# A nanobody against a Streptomyces methyltransferase

The target was a class I SAM-dependent methyltransferase from Streptomyces, possibly a single domain of the enzyme. The nanobody's site comprised a stretch of β-strand and the helices and loops on either side.

Target sequence: MALGGITKQATGFLARAYDSLSRPLHPSVAELIGRNIRSADGPWLEPFNGQHARQRMFRSLVGAVRPAALFESGSYRGASTRFLWHVSGKPVYTAEKNPNFARYVAREFRHVPEVKVLNHDSRDALQLLHSGGHIASSEPFLCYLDAHWNADIPLRDEVAFVLRNWPLSVIVIDDFKVPDDDGYGFDVYGRTELSLAYLGQAVGDSDILWPSCPARAETGYRRGCVVLASPKLAAIVGELPELRRIPGLTVTG

Starting nanobody: EVQLVESGGGLVQPGGSLRLSCAASRFRVSTAYMYWVRQAPGKGLEWVSEIERDGGDTKYPDSVKGRFTISRDNAKNTLYLQMNSLRPEDTAVYYCAAKILLFYSADGDYYKNYRGQGTLVTVSS

Modelled complex:
């Protein structure tokens, strides 16, 4: 049965079935399925969970920070990867632990040398990029961290590593609790909420910012996020209309 | 940063056996080409075994074939070299090495090579 004749509802079923596979598919089959279900499966497969205000926020961040390179954890099917490359025109290093998704994204970007796909755990990917000098510590660096789907939560380690090694960095963390807006969903792994309390001392002296858009005004899946800006970028990032501070909110170690 | 830490070297009599271990960190041994090289006193580096990523195909030069066996334990993230029927000419510092595929790019795949600090094997009566 040809995939070209599949309805939106049938494509949505295939996307969910594909996501549940634990074993690698043949690369041609994985690419075909991933390509054809991206546009039909709603906001899950769109950049940033279909959140239009989140997309505007990223565009503003790229414009203000002017990163020399971007890092993404969790390429999935490449929707966020494509967006980050499109708005920046800079190298986008995307880490994807799942070999099927990594091969799919590599194939999607086979004519785009700026997109570099690392089939590694995101912590290992960051370490390898730093030790190899692929992202200069003297240049602005924008990270999008979204590889936290299981009991091994890499996020605290990722944040600490980035802030320690790139003093001109901004980190965006998805699926994160927004303390004063219950309308934004967030991830919980066992007893651990993805929240500022979880990050603890890993935030260092970074400035902590939140979406200005209230959840009720956002599109898509309405997942929370936080933005951590290194001190040297805090003023520029803090003036963006898409971001806000929560008064009196601090993280101390 | 990537680390490769060798252990299991020592003094052994001719005809004896040793098992070398290499603990890897910051990458998975299953995703890299893993190999052993050695350097005898006053000599250059000599390749002594290789295990391919994924499927684990192994290769050896004639000088050690049949006596040395490379293997890995993916769960422990550790590479091994079993050395049997050791000879005095096997005396060397043995290094664990990795060729890691860092990323795919339209410009081609990018690999990075790493080597450990080595462990000394002395074969002598």

Both chains are numbered sequentially, without an antibody numbering scheme. At the start, CDR3 supplied most of the contacts, with binder Tyr104 hydrogen-bonded backbone to backbone with target Val117. All structures and binding effects here were computed, and none was measured. Each mutant was compared with the template, meaning the best design up to that point.

## CDR3 along the strand and adjoining loop

F103T replaced a binder phenylalanine that lay against target Tyr93, Lys116, Val117, Leu118 and His134. The mutant was predicted to bind worse and was set aside. It could not be placed reliably on the target, but threonine was probably too small to cover the ring's broad footprint.

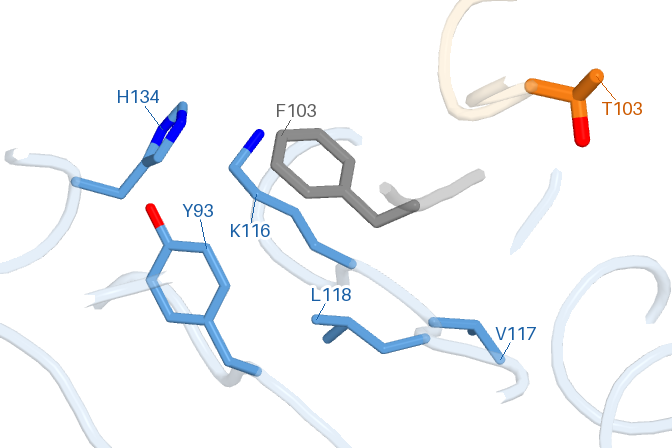
F103T laid onto the earlier design's pose, with the old side chain gray, the new one orange, and target Tyr93, Lys116, Val117, Leu118 and His134 blue. In every panel, a dashed line is a polar contact in that particular model; the text follows the consensus of the predictions, so the two can differ.

A106S added a hydroxyl to binder Ala106, which nestled against the target loop at His111, Val112 and Pro113. Predicted binding was worse, so alanine stayed. No trustworthy pose emerged, although a polar group may be costly to bury in so close a contact.

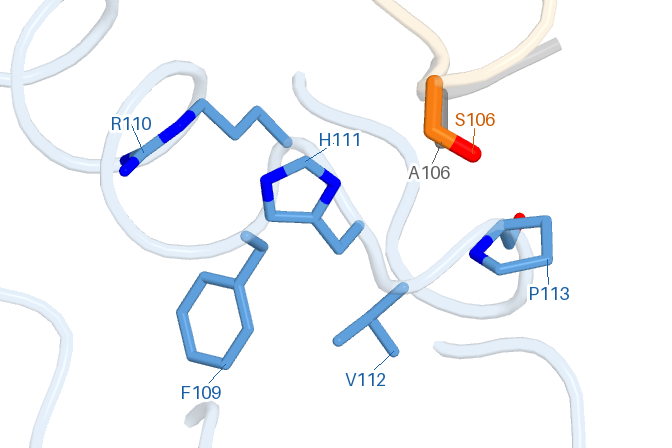
A106S beside the target segment from Phe109 to Pro113.

## CDR1 facing the helix

T31I changed a binder threonine that only grazed target His120. This mutant was predicted to bind far better and became the template. Ile31 rested against target His120, Asp124 and Leu128, and binder Arg28 gained contact with Asp124. The larger, nonpolar side chain probably filled space beside the helix that threonine had left open.

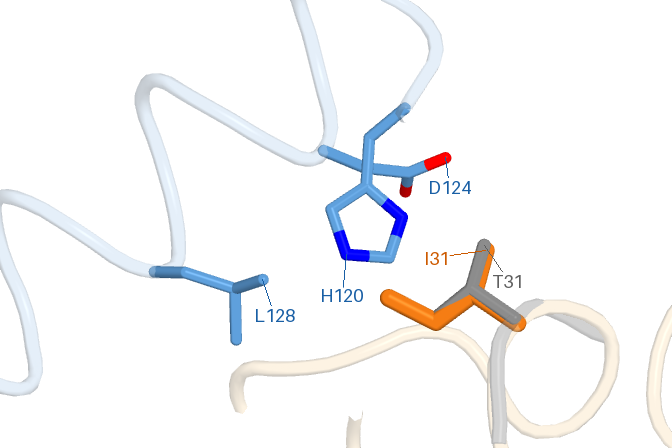
T31I with target His120, Asp124 and Leu128, the old binder laid onto the new pose.

## The patch around target Leu118

F103W enlarged the binder ring that, in this template, touched target Tyr93, Lys116, Leu118 and His134. The prediction was for better binding, and tryptophan was carried forward. It kept those partners and also reached target Leu129. The broader indole seems to have outweighed the loss of packing between binder Ile31 and target Leu128, and between binder Tyr104 and target Arg103.

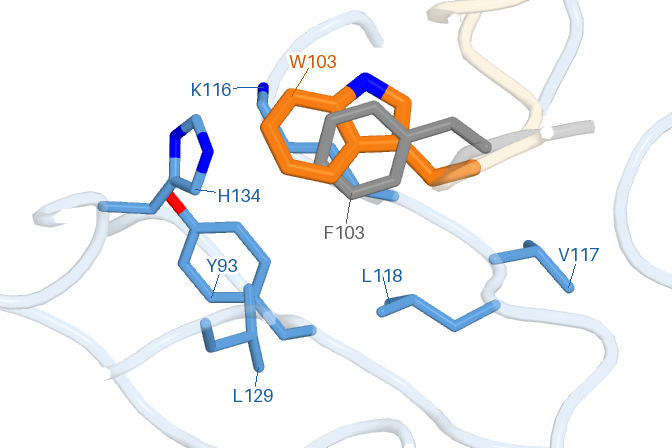
F103W among target Tyr93, Lys116, Val117, Leu118, Leu129 and His134.

## Polar residues of the helix and nearby loop

R26E reversed the charge of a CDR1 residue in light contact with target Gln127 and Ser131. Predicted binding was about the same, and the template was retained. Glu26 formed a hydrogen bond to Gln127, which may have been worth little more than the bonds to water it replaced.

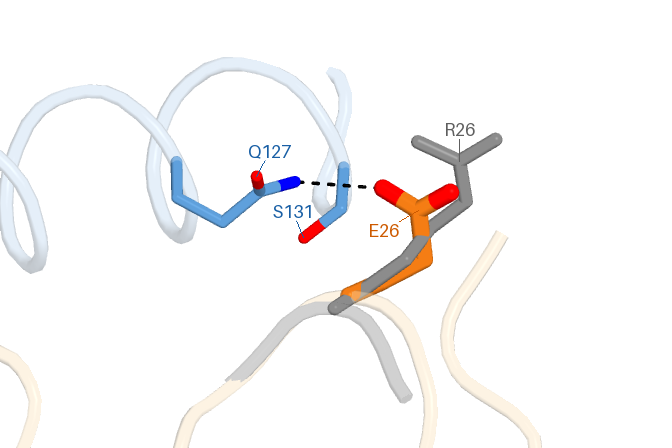
R26E near target Gln127 and Ser131.

In CDR2, R53N shortened an arginine that brushed target Asn119 and His120. The mutant was predicted to bind about as well as the template and was not adopted. Asn53 had no lasting target contact, while binder Ile31 regained target Leu128. The arginine had apparently contributed little.

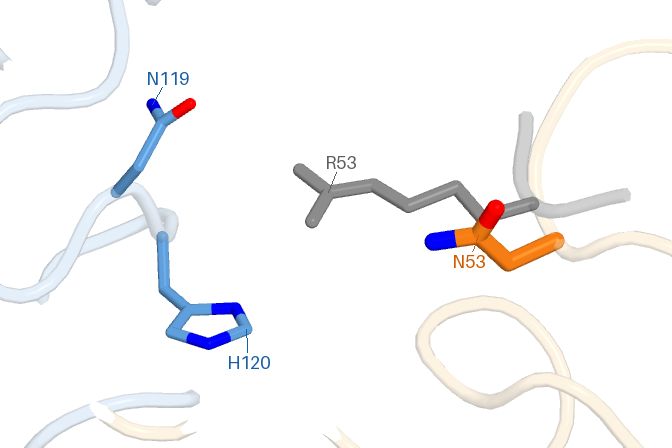
R53N near target Asn119 and His120.

L101F altered a CDR3 residue whose backbone hydrogen-bonded to target His120. There was no appreciable change in predicted binding, so leucine remained. Phe101 made the same bond, which needs no particular side chain. Elsewhere, binder Arg26, Ile31 and Trp103 gained contacts with target Ser131, Leu128 and Val117, respectively, and binder Leu102 lost target Leu118, with no evident net benefit.

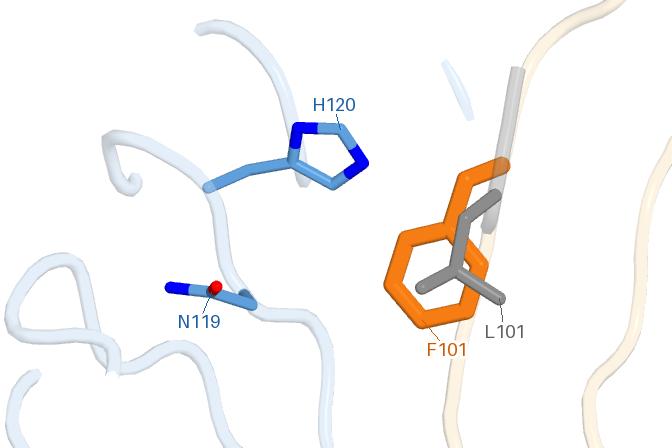
L101F beside target Asn119 and His120.

R53S put serine in place of binder Arg53, which skimmed target Asn119 and His120. Binding was predicted to be essentially unchanged, and the template stood. Like asparagine, serine found no steady partner, suggesting that this position lay at the margin of the interface.

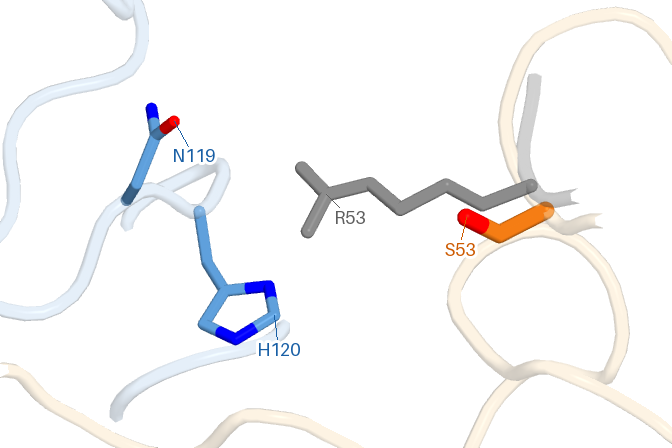
R53S with target Asn119 and His120.

## CDR3 between the strand and target His134

W103S removed the binder indole that spanned target Tyr93, Lys116, Leu118, Leu129 and His134. The mutant was predicted to bind far worse and was dropped. Ser103 touched only Lys116. Its neighbours lost contacts too: binder Leu102 left target Leu118 and Leu128, and binder Tyr110 left His134. Binder Ile31 picked up Leu128 and binder Arg53 hydrogen-bonded to target Asn119, but these gains did not compensate. The ring probably both covered the patch and held the surrounding loop in place.

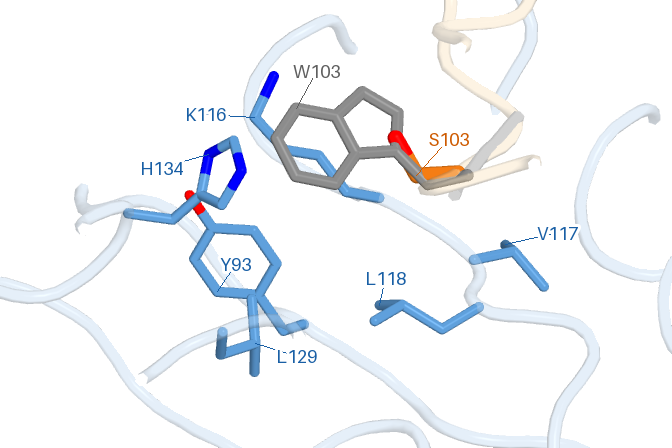
W103S among target Tyr93, Lys116, Val117, Leu118, Leu129 and His134.

L102Y introduced a ring where the binder's leucine met target Leu118, Leu128 and His134. Better binding was predicted, and this mutant became the template. Tyr102 kept Leu128 and His134 but gave up Leu118. Binder Arg26 gained a backbone hydrogen bond to target Ser131, and binder Ile31 and Trp103 settled against target Leu128 and Val117, respectively. Meanwhile, binder Tyr104 lost its packing against Val117, as did binder Ala106 against target Val112. A flat ring may suit this surface, but the contacts alone did not explain the gain, since L101F had produced several of the same shifts.

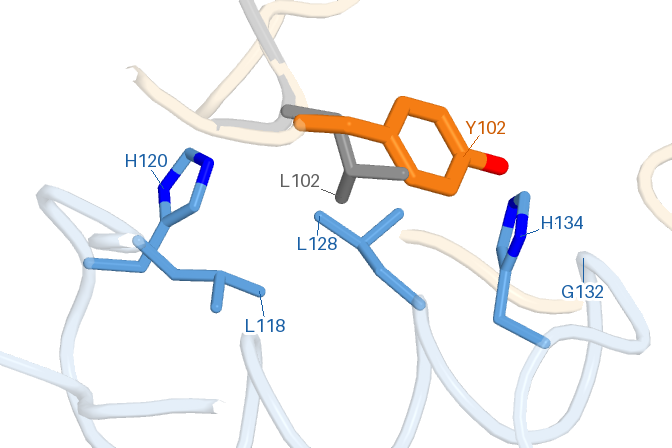
L102Y with target Leu118, His120, Leu128, Gly132 and His134.

Y102R exchanged that tyrosine, lying on target Leu128 and His134, for a flexible, charged side chain. The mutant was predicted to bind worse, so tyrosine was kept. Arg102 touched Leu128 and hydrogen-bonded to its backbone, and binder Arg53 bonded to the backbone of target Asn119. However, position 102 lost His134, binder Trp103 lost target Leu129, and binder Arg26 lost its bond to target Ser131. The new polar contacts were probably a poor trade for the packing against His134 that both leucine and tyrosine had provided.

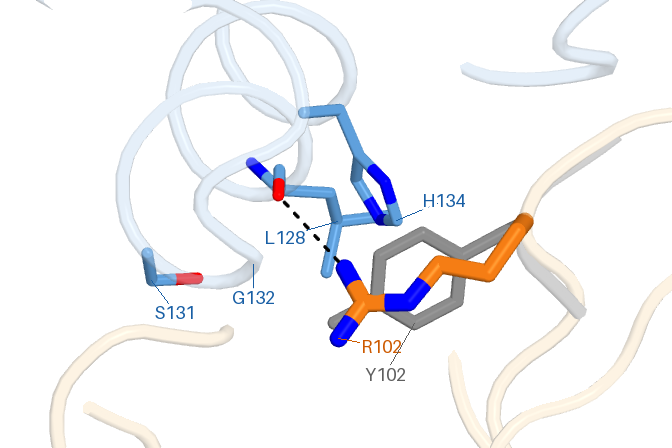
Y102R with target Leu128, Ser131, Gly132 and His134.

## The CDR1 arginines along the helix

R28K preserved the charge of binder Arg28, which formed a salt bridge with target Asp124. The prediction was for worse binding, and arginine stayed. Lys28 still made the bridge and also packed against Asp124, so the contacts offered no clear explanation. Arginine's planar guanidinium may simply pair better with a carboxylate.

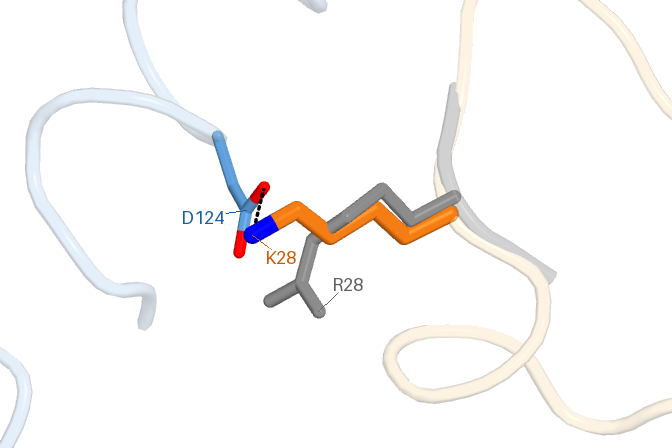
R28K opposite target Asp124.

R26K made the same exchange at binder Arg26, which leaned on target Ser131 and hydrogen-bonded through its backbone to both Ser131 and Gln127. Predicted binding was much the same, leaving the template in place. Lys26 retained only the backbone bond to Ser131. Together with R26E, this suggested that the side chain here mattered little.

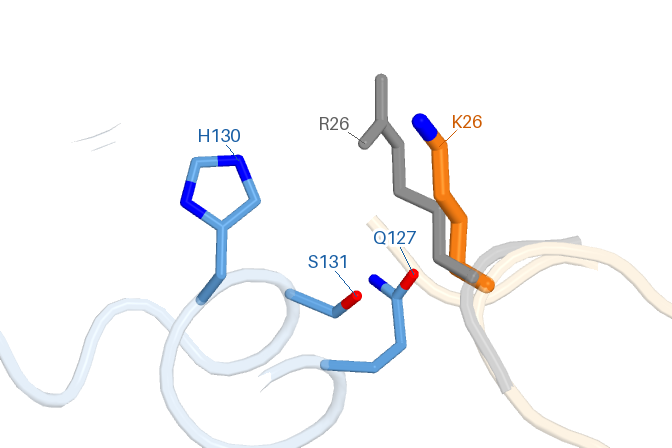
R26K near target Gln127, His130 and Ser131.

## The strand face at target Tyr93 and Leu118

W103I placed a branched aliphatic residue where the binder's tryptophan covered target Tyr93, Lys116, Val117, Leu118, Leu129 and His134. Far worse binding was predicted, and the substitution was not kept. Ile103 reached only Lys116. Binder Ala106 lost target His111 and Pro113, and binder Tyr110 lost His134, although binder Tyr104 gained packing with Val117 and a hydrogen bond to target Asn119. Hydrophobicity alone was apparently insufficient without the reach and flat face of a ring.

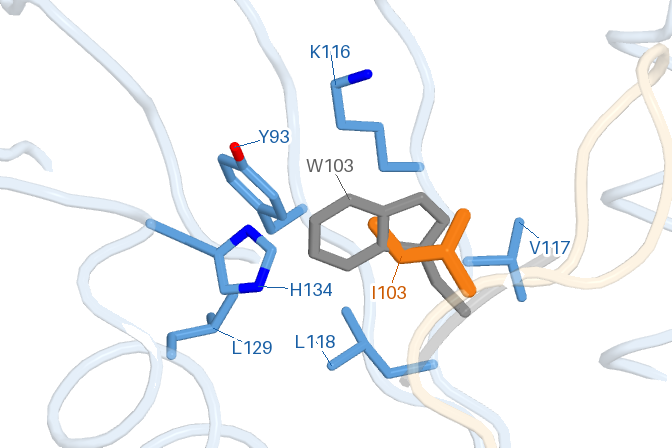
W103I among target Tyr93, Lys116, Val117, Leu118, Leu129 and His134.

## The interface as a whole

The best design carried T31I/L102Y/F103W and was predicted to bind far better than the starting nanobody, with a confidently modelled interface.

Final nanobody: EVQLVESGGGLVQPGGSLRLSCAASRFRVSIAYMYWVRQAPGKGLEWVSEIERDGGDTKYPDSVKGRFTISRDNAKNTLYLQMNSLRPEDTAVYYCAAKILYWYSADGDYYKNYRGQGTLVTVSS

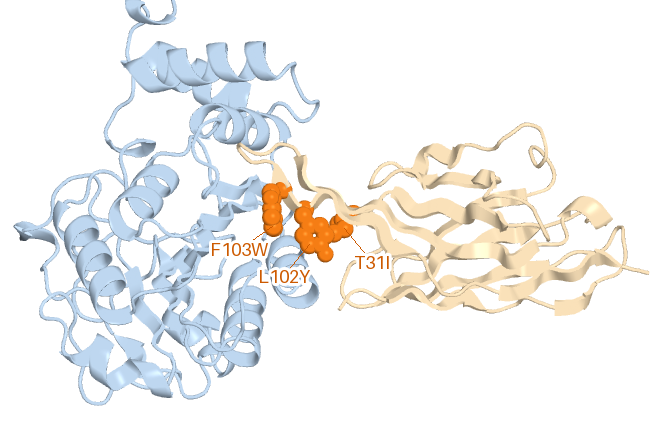
The final complex, with the target pale blue, the binder pale orange and the side chains that differ from the start as orange spheres.

The predictions favored an aromatic pair in CDR3. Binder position 103 needed a large ring over target Tyr93, Leu118 and His134, with tryptophan ahead of phenylalanine. At position 102, tyrosine did best against target Leu128 and His134. In CDR1, they favored nonpolar isoleucine at 31 beside the helix and arginine at 28 opposite target Asp124, while little Ala106 in CDR3 suited the target loop around Pro113. The final model also paired binder Tyr104 with the backbone of target Val117 and bridged binder Asp109 to target Arg103, though neither binder residue was varied.

Binder positions 26, 53 and 101 tolerated the substitutions tried without predicted gain. The changes to avoid, by these predictions, were a small or aliphatic residue at 103, arginine at 102, serine at 106 and lysine at 28.